The binder covers a patch of a bacterial ferredoxin made up of a short, largely nonpolar helix, the loop that follows it and a neighboring helix bearing acidic side chains. It is a minibinder of 93 residues, and it meets this surface mainly with two helices and one strand. Every structure and outcome described here is a computed prediction, and none comes from a laboratory measurement.

Target sequence: MSKVTTTESKSEAVRKDGHTITVDLDKCISAGPCSIAAPLTFLLRDSDGKAIISDPDGDTLDAVMEAARSCPVLAIIIKDKTGKQLFP

Starting binder sequence: GVESAELRGNYAKLIFDAEHSLELRIERVRRGARVDGYLVRLPESSRVGPRAIRFKSKKRARQFLRNLARANSSLAFIERVFRLYPASLNYHQ

Computed backbone of the complex, before any changes:
């Protein structure tokens, strides 16, 4: 299982396929569509409704990319295995 | 988006407008006597067919229904999400 690091400012993990998911918790406004598009990956935490990573390998990469695109404040950052930022 | 929603334990009904609604249920999947997951399935009458998302726990499936009920997502967005998951016609055992 891929490890998740969640701090006050971010929730981050590297997927088994090498992609990195980072949720910028300072930007996140608890809008929710990421938890619909990639519901195995993202969890809305009880304390403030912000999205954190639960299982970084739970959904396909396509679903994770859809989750990132759905965020109205672009709080979800996706990088490939070389570190190149794919989204935004 | 969702104009109104009915949410009960293992069930959600989402109303988008007078002509469009979506009913979703949590269905247990078994392999023999053992529980092998919890599905949230689109109705067979939906535009995208019998697509489902499989959760490892009932709690996560219920959280998904709650998130659907609370989000201001369109029917088209929800259907697009479900198209990213495999068809699940053979969970009838």
């Amino acid at each position: 299982m891929s490890k998740v690091t969640t701090t006050e400012s971010k929730s981050e993990a590297v997927r088994k396929d090498g992609h990195t998911i980072t949720v910028d918790l300072d930007k996140c406004i608890s809008a929710g569509p990421c938890s619909i598009a990639a519901p195995l990956t993202f969890l809305l935490r009880d304390s403030d409704g912000k999205a954190i990573i639960s299982d970084p390998d739970g959904d396909t990469l396509d679903a994770v990319m859809e989750a990132a695109r759905s965020c109205p404040v672009l709080a979800i950052i996706i990088k490939d295995k070389t570190g190149k930022q794919l989204f935004p | 988006g969702v104009e109104s929603a009915e949410l009960r334990g293992n069930y959600a009904k989402l109303i988008f407008d007078a002509e469009h609604s979506l009913e979703l249920r949590i269905e247990r999947v078994r392999r023999g006597a053992r529980v092998d997951g919890y599905l949230v399935r689109l109705p067979e009458s939906s535009r995208v067919g019998p697509r489902a998302i499989r959760f490892k726990s009932k709690k996560r499936a219920r959280q998904f229904l709650r998130n659907l009920a609370r989000a201001n997502s369109s029917l088209a967005f929800i259907e697009r999400v479900f198209r990213l998951y495999p068809a699940s016609l053979n969970y009838h055992q």

Each candidate makes two replacements in the template, the best design so far, and is compared with it. Replacements are always in the binder, and residues of the target are identified as such.

The first candidate has phenylalanine in place of Val81 and arginine in place of Tyr85. Val81, in the second helix, rests on target Ile36 and Ala37. Tyr85, in the loop beyond, lies against target Ala63 and hydrogen bonds to target Asp59 and the Ala37 backbone. The pair is predicted to destabilize the complex severely. No reliable binding arrangement emerges. A phenyl ring may crowd the valine's site, and flexible arginine may be a poor substitute for a rigid ring.

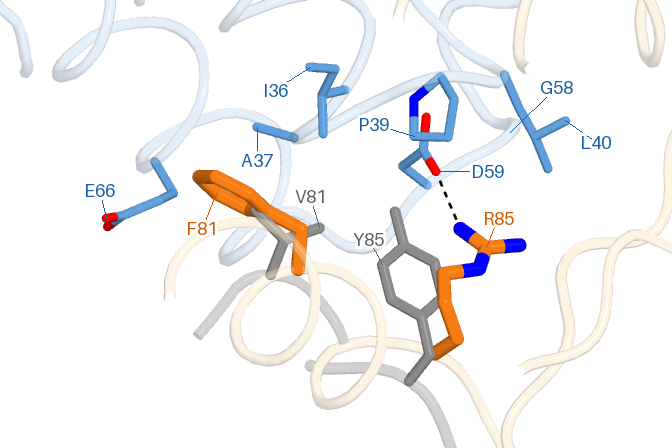
Arginine at 85 and phenylalanine at 81 near target Ile36, Ala37 and Asp59, with old side chains gray, new ones orange and target residues blue. In every panel, a dashed line is a polar contact in that particular model; the text goes by what most predictions agree on, which may be fewer bonds.

The second candidate puts threonine in place of Arg80, which forms a salt bridge with target Glu66, and phenylalanine in place of Tyr85, the partner of target Ala37 and Asp59. Predicted affinity is far lower, and the binder's position becomes uncertain. Threonine has no charge and phenylalanine no hydroxyl, so lost polar contacts are a plausible cause, though their separate costs are unknown.

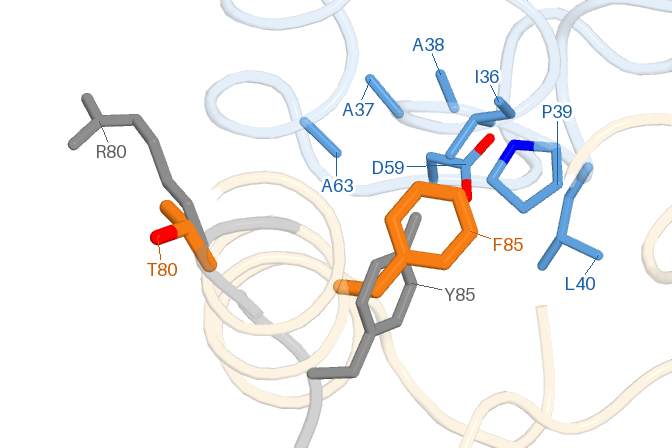
Phenylalanine at 85 and threonine at 80, overlaid on the template's pose, with target Ala37, Asp59 and Ala63.

Next, methionine stands in place of both Phe55, a strand residue lying on target Pro39 and Leu40, and Val81, which touches target Ile36 and Ala37. This candidate underperforms badly in silico. It has no dependable docked structure. Both sites remain nonpolar, which suggests that shape matters at one or both: methionine is neither flat like phenylalanine nor compact like valine.

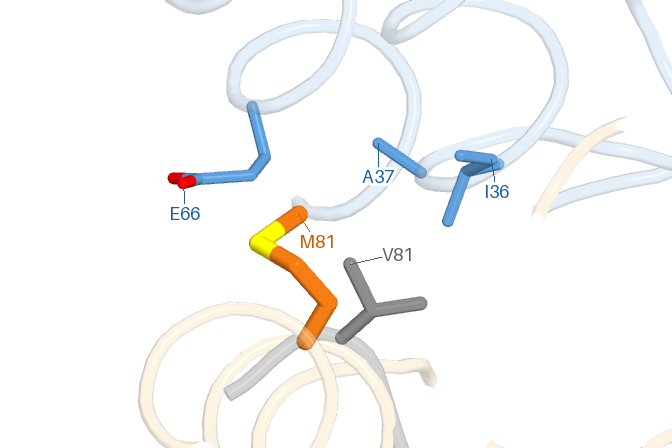
Methionine at 81, overlaid on the template's pose, with target Ile36, Ala37 and Glu66.

The fourth candidate combines lysine in place of Arg62, which has no lasting contact with the target, with arginine in place of Tyr85, the residue bridging target Ala37 and Asp59. Again predicted affinity is much lower, and the model cannot place the binder with confidence. Since the lysine is a conservative change and Arg85 recurs from the first candidate, losing the tyrosine is the likelier cause.

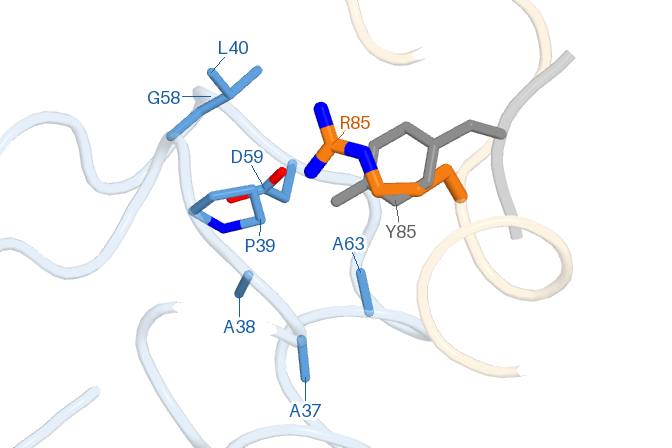
Arginine at 85, overlaid on the template's pose, with target Ala37, Asp59 and Ala63.

In the first helix, Phe64 covers target Ile36 and Pro39, while Asn67 hydrogen bonds to target Ser35 and touches Leu44. Tryptophan in place of Phe64, with serine in place of Asn67, is predicted to destabilize the complex greatly. Trp64 keeps both neighbors and adds a hydrogen bond to the target's Ile36 backbone, but Ser67 only grazes the surface. The binder shifts, separating Ile53 from target Pro39 and Phe77 from target Pro33. The larger ring may displace the helix while the shorter serine fails to hold it.

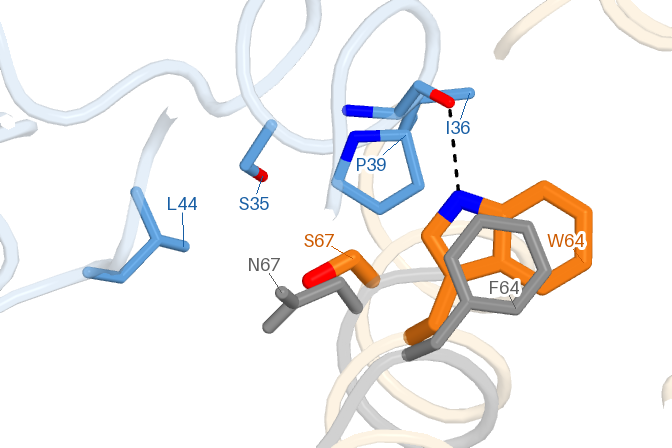
Tryptophan at 64 and serine at 67 with target Ser35, Ile36, Pro39 and Leu44.

The sixth candidate has serine in place of Ala71, late in the first helix, and valine in place of Ser73, in the following loop. Both original residues merely brush target Ile36. The candidate outperforms the starting design in silico and becomes the template. Ser71 still makes little contact, whereas Val73 settles against target Pro33 and Ile36. Covering this nonpolar surface with a nonpolar side chain probably helps, although the two replacements are not tested apart.

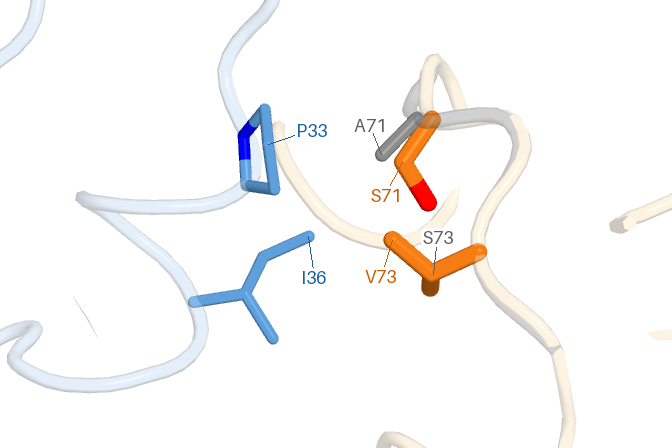
Valine at 73 and serine at 71 beside target Pro33 and Ile36.

Isoleucine in place of Glu6 and glutamate in place of Arg25 alter two strand positions that make no regular contact with the target. Predicted affinity is essentially unchanged, and the template is retained. Neither new side chain engages the target, which may explain why even a charge reversal is tolerated.

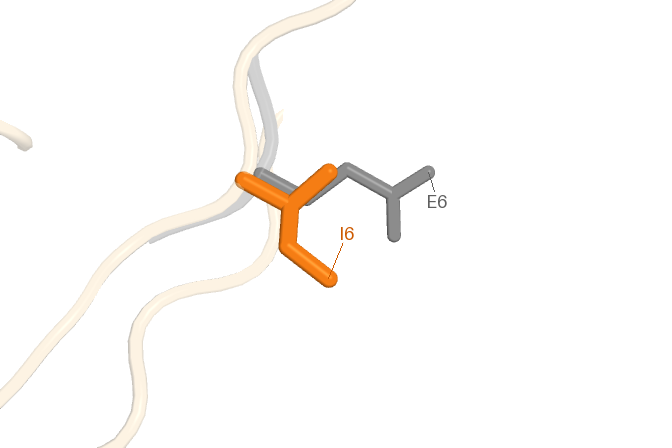
Isoleucine at 6, with no target residue close enough to be drawn.

The eighth candidate introduces arginine in place of Gln63 and valine in place of Ala69, two first-helix residues without a steady partner on the target. These replacements are predicted to stabilize the complex, and both enter the template. Arg63 reaches target Leu43, while Val69 stays clear of the interface. Ser71 now rests on target Gly32 and hydrogen bonds to its backbone, although Val73 loses target Ile36. The long arginine plausibly widens the interface, but the valine could also contribute indirectly.

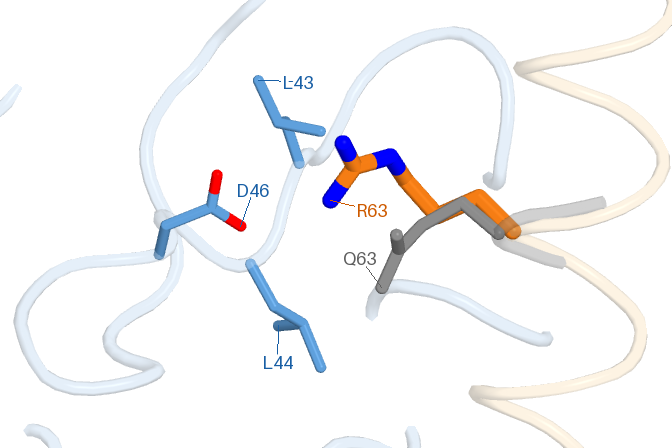
Arginine at 63 with target Leu43, Leu44 and Asp46.

The next candidate carries lysine in place of Arg63, the neighbor of target Leu43, and tyrosine in place of Phe77, which sits in the second helix against target Pro33, Ile36 and Ser70. In silico, it underperforms the template by a wide margin. Both new residues keep the old contacts and add one: Lys63 forms a salt bridge with target Asp46, and Tyr77 hydrogen bonds to the target's Pro33 backbone. However, Ser71 loses its bond to target Gly32, and Val73 leaves target Pro33. Accommodating the hydroxyl may disturb these neighbors, so additional polar bonds need not mean a better fit.

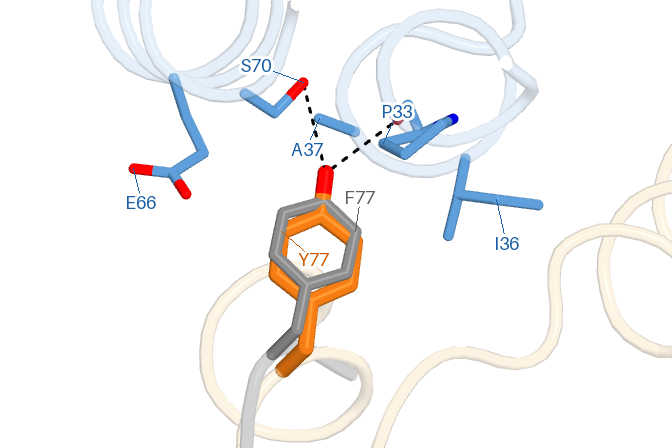
Tyrosine at 77 with target Pro33, Ile36 and Ser70.

Glutamine in place of Phe77 is then paired with leucine in place of Val81. Between them, the original residues cover target Pro33, Ile36, Ala37 and Ser70. Predicted affinity is sharply lower, with no trustworthy pose. Glutamine brings a polar amide to a mostly nonpolar site, and leucine, like the phenylalanine and methionine tried at 81, may be too large.

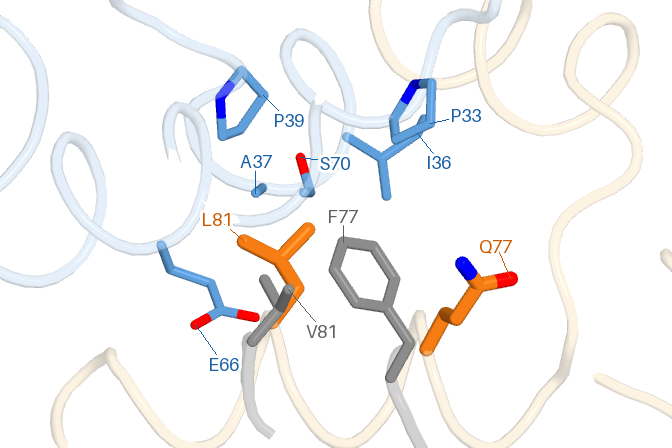
Leucine at 81 and glutamine at 77 with target Pro33, Ile36, Ala37 and Ser70.

The eleventh candidate has alanine in place of Phe77, the ring over target Pro33 and Ile36, and tyrosine in place of Arg80, which lies along target Glu66 and pairs with its charge. A large destabilization is predicted, and the binder finds no well-defined position. Alanine would leave most of the ring's space empty, and tyrosine cannot form the salt bridge. Either loss could be responsible.

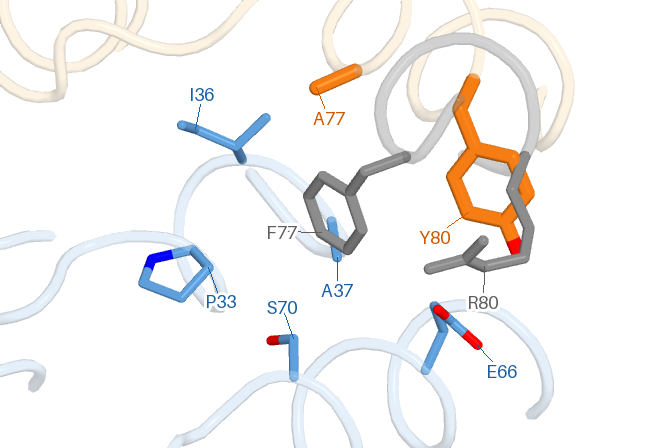
Alanine at 77 and tyrosine at 80 with target Pro33, Ile36, Glu66 and Ser70.

Another candidate places methionine in place of Phe64, over target Ile36 and Pro39, and valine in place of Ala87, a loop residue with no consistent target contact. Predicted affinity is higher, and this becomes the template. Met64 keeps both of the ring's partners, and Val87 gains none. Nearby, Arg63 adds a hydrogen bond to the backbone of target Leu44 and Arg70 moves against that leucine, while Ser71 gives up its bond to target Gly32. The slimmer, more flexible methionine may let the helix sit better, though its effect is not separated from the valine's.

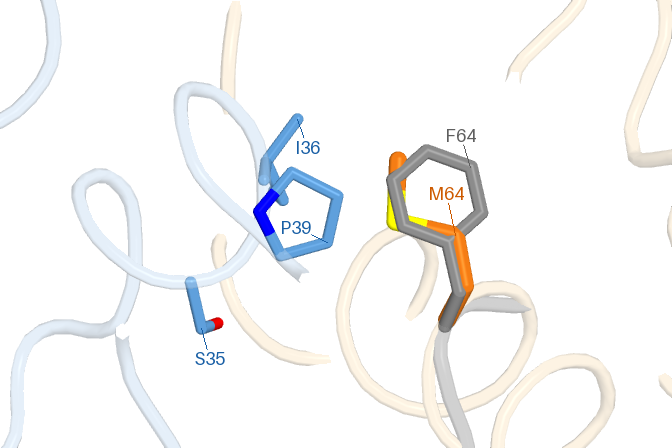
Methionine at 64 with target Ser35, Ile36 and Pro39.

Ile53, on the strand, touches target Pro39, and Leu68, in the first helix, touches target Ile36. With arginine in place of Ile53 and glutamate in place of Leu68, the candidate underperforms drastically in silico. No convincing complex is modelled. Both replacements bring charge against nonpolar side chains, where shedding water is likely to be costly.

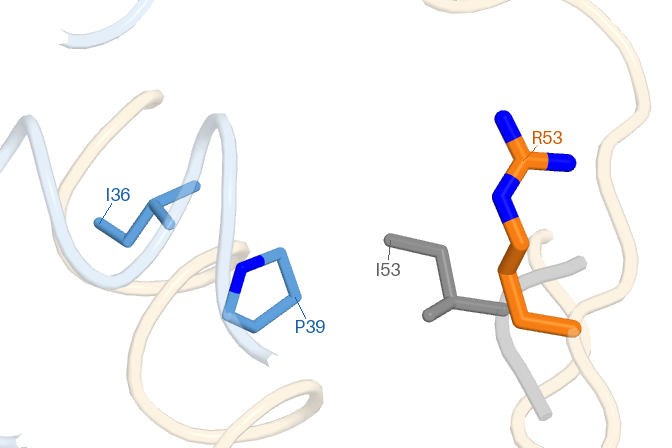
Arginine at 53, overlaid on the template's pose, with target Ile36 and Pro39.

The fourteenth candidate has asparagine in place of Glu19, a loop residue that does not steadily engage the target, and histidine in place of Tyr85, which contacts target Ala37, Asp59 and Ala63. Predicted affinity is lower. Asn19 makes no lasting contact, and His85 preserves the bond to the Ala37 backbone but loses the other two partners. Leu84 trades target Ala63 for Glu66, and Val81 gains contact with target Ile36. Histidine seems too short to do all that tyrosine does, although its polar ring may explain why the decline is milder than in the other candidates altered at 85.

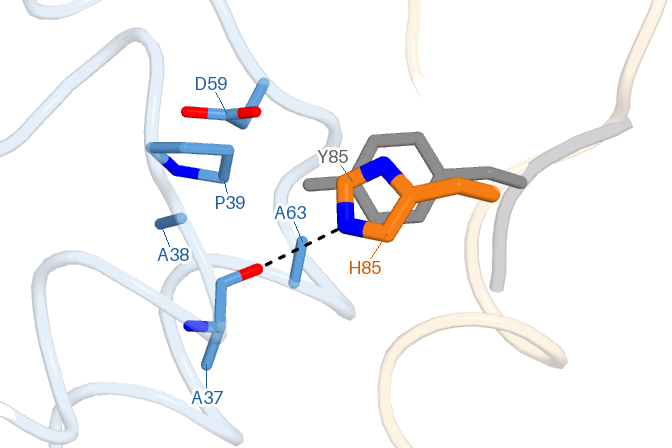
Histidine at 85 with target Ala37, Asp59 and Ala63.

Tyrosine in place of Ile53, beside target Pro39, now accompanies leucine in place of Phe77, beside target Pro33, Ile36 and Ser70. The combination is predicted to destabilize the complex heavily, leaving its geometry unresolved. Leucine is nonpolar but may not fill the space of a phenyl ring, and tyrosine may be too bulky at 53.

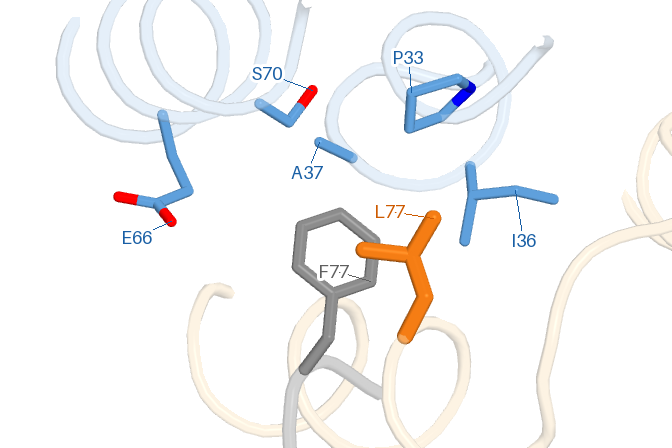
Leucine at 77 with target Pro33, Ile36 and Ser70.

The sixteenth candidate has phenylalanine in place of Met64, which covers target Ile36 and Pro39, and glutamine in place of Ser71, which touches target Gly32. Its predicted affinity is far lower than the template's. Phe64 keeps the same partners, and Gln71 hydrogen bonds to target Ser35 and the Gly32 backbone while touching Ile36. Val81 and Leu84 also gain contacts, but Asn67 and Arg70 both leave target Leu44, and Arg70 loses a bond to the target's Ser30 backbone. Because earlier templates accommodate Phe64, the longer glutamine may be prying the helix away, although reversing the methionine replacement could share the cost.

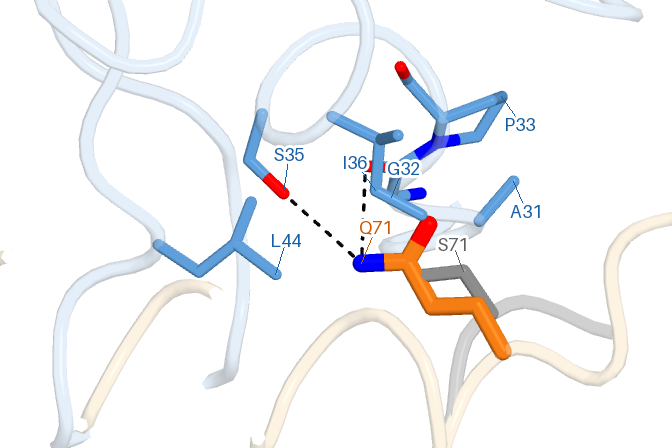
Glutamine at 71 with target Gly32, Ser35, Ile36 and Leu44.

The best design overall is the twelfth candidate, which carries Arg63, Met64, Val69, Ser71, Val73 and Val87. Its predicted affinity is far higher than the starting design's, and its interface is modelled with confidence.

Final binder sequence: GVESAELRGNYAKLIFDAEHSLELRIERVRRGARVDGYLVRLPESSRVGPRAIRFKSKKRARRMLRNLVRSNVSLAFIERVFRLYPVSLNYHQ

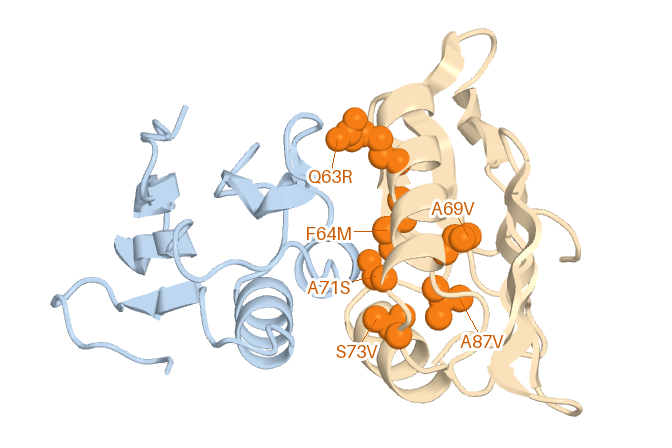
The whole final complex, with the target pale blue, the binder pale orange and side chains that differ from the start as orange spheres.

The predictions favor a closely fitted nonpolar cover for the target's Pro33, Ile36, Ala37, Pro39 and Leu40. The binder supplies it with isoleucine at 53, phenylalanine at 55 and 77, flexible methionine at 64, leucine at 68 and compact valines at 73 and 81. A small residue at 71 appears to suit target Gly32.

Around this center, the favored side chains are polar and of the right reach. Tyr85 links the target's Ala37 backbone and Asp59, Arg80 pairs with target Glu66, Asn67 bonds to target Ser35 and Arg60 to target Ser54. Arg63 and Arg70 extend the interface across target Leu43 and Leu44, with Arg63 also pairing with target Asp46.

Since replacements come in pairs, each individual preference remains an inference. With that reservation, the predictions argue against replacing Phe77 or Tyr85, enlarging position 71 or 81, removing the charge at 80, putting charges on the nonpolar center, or gaining a hydrogen bond at the expense of neighboring contacts.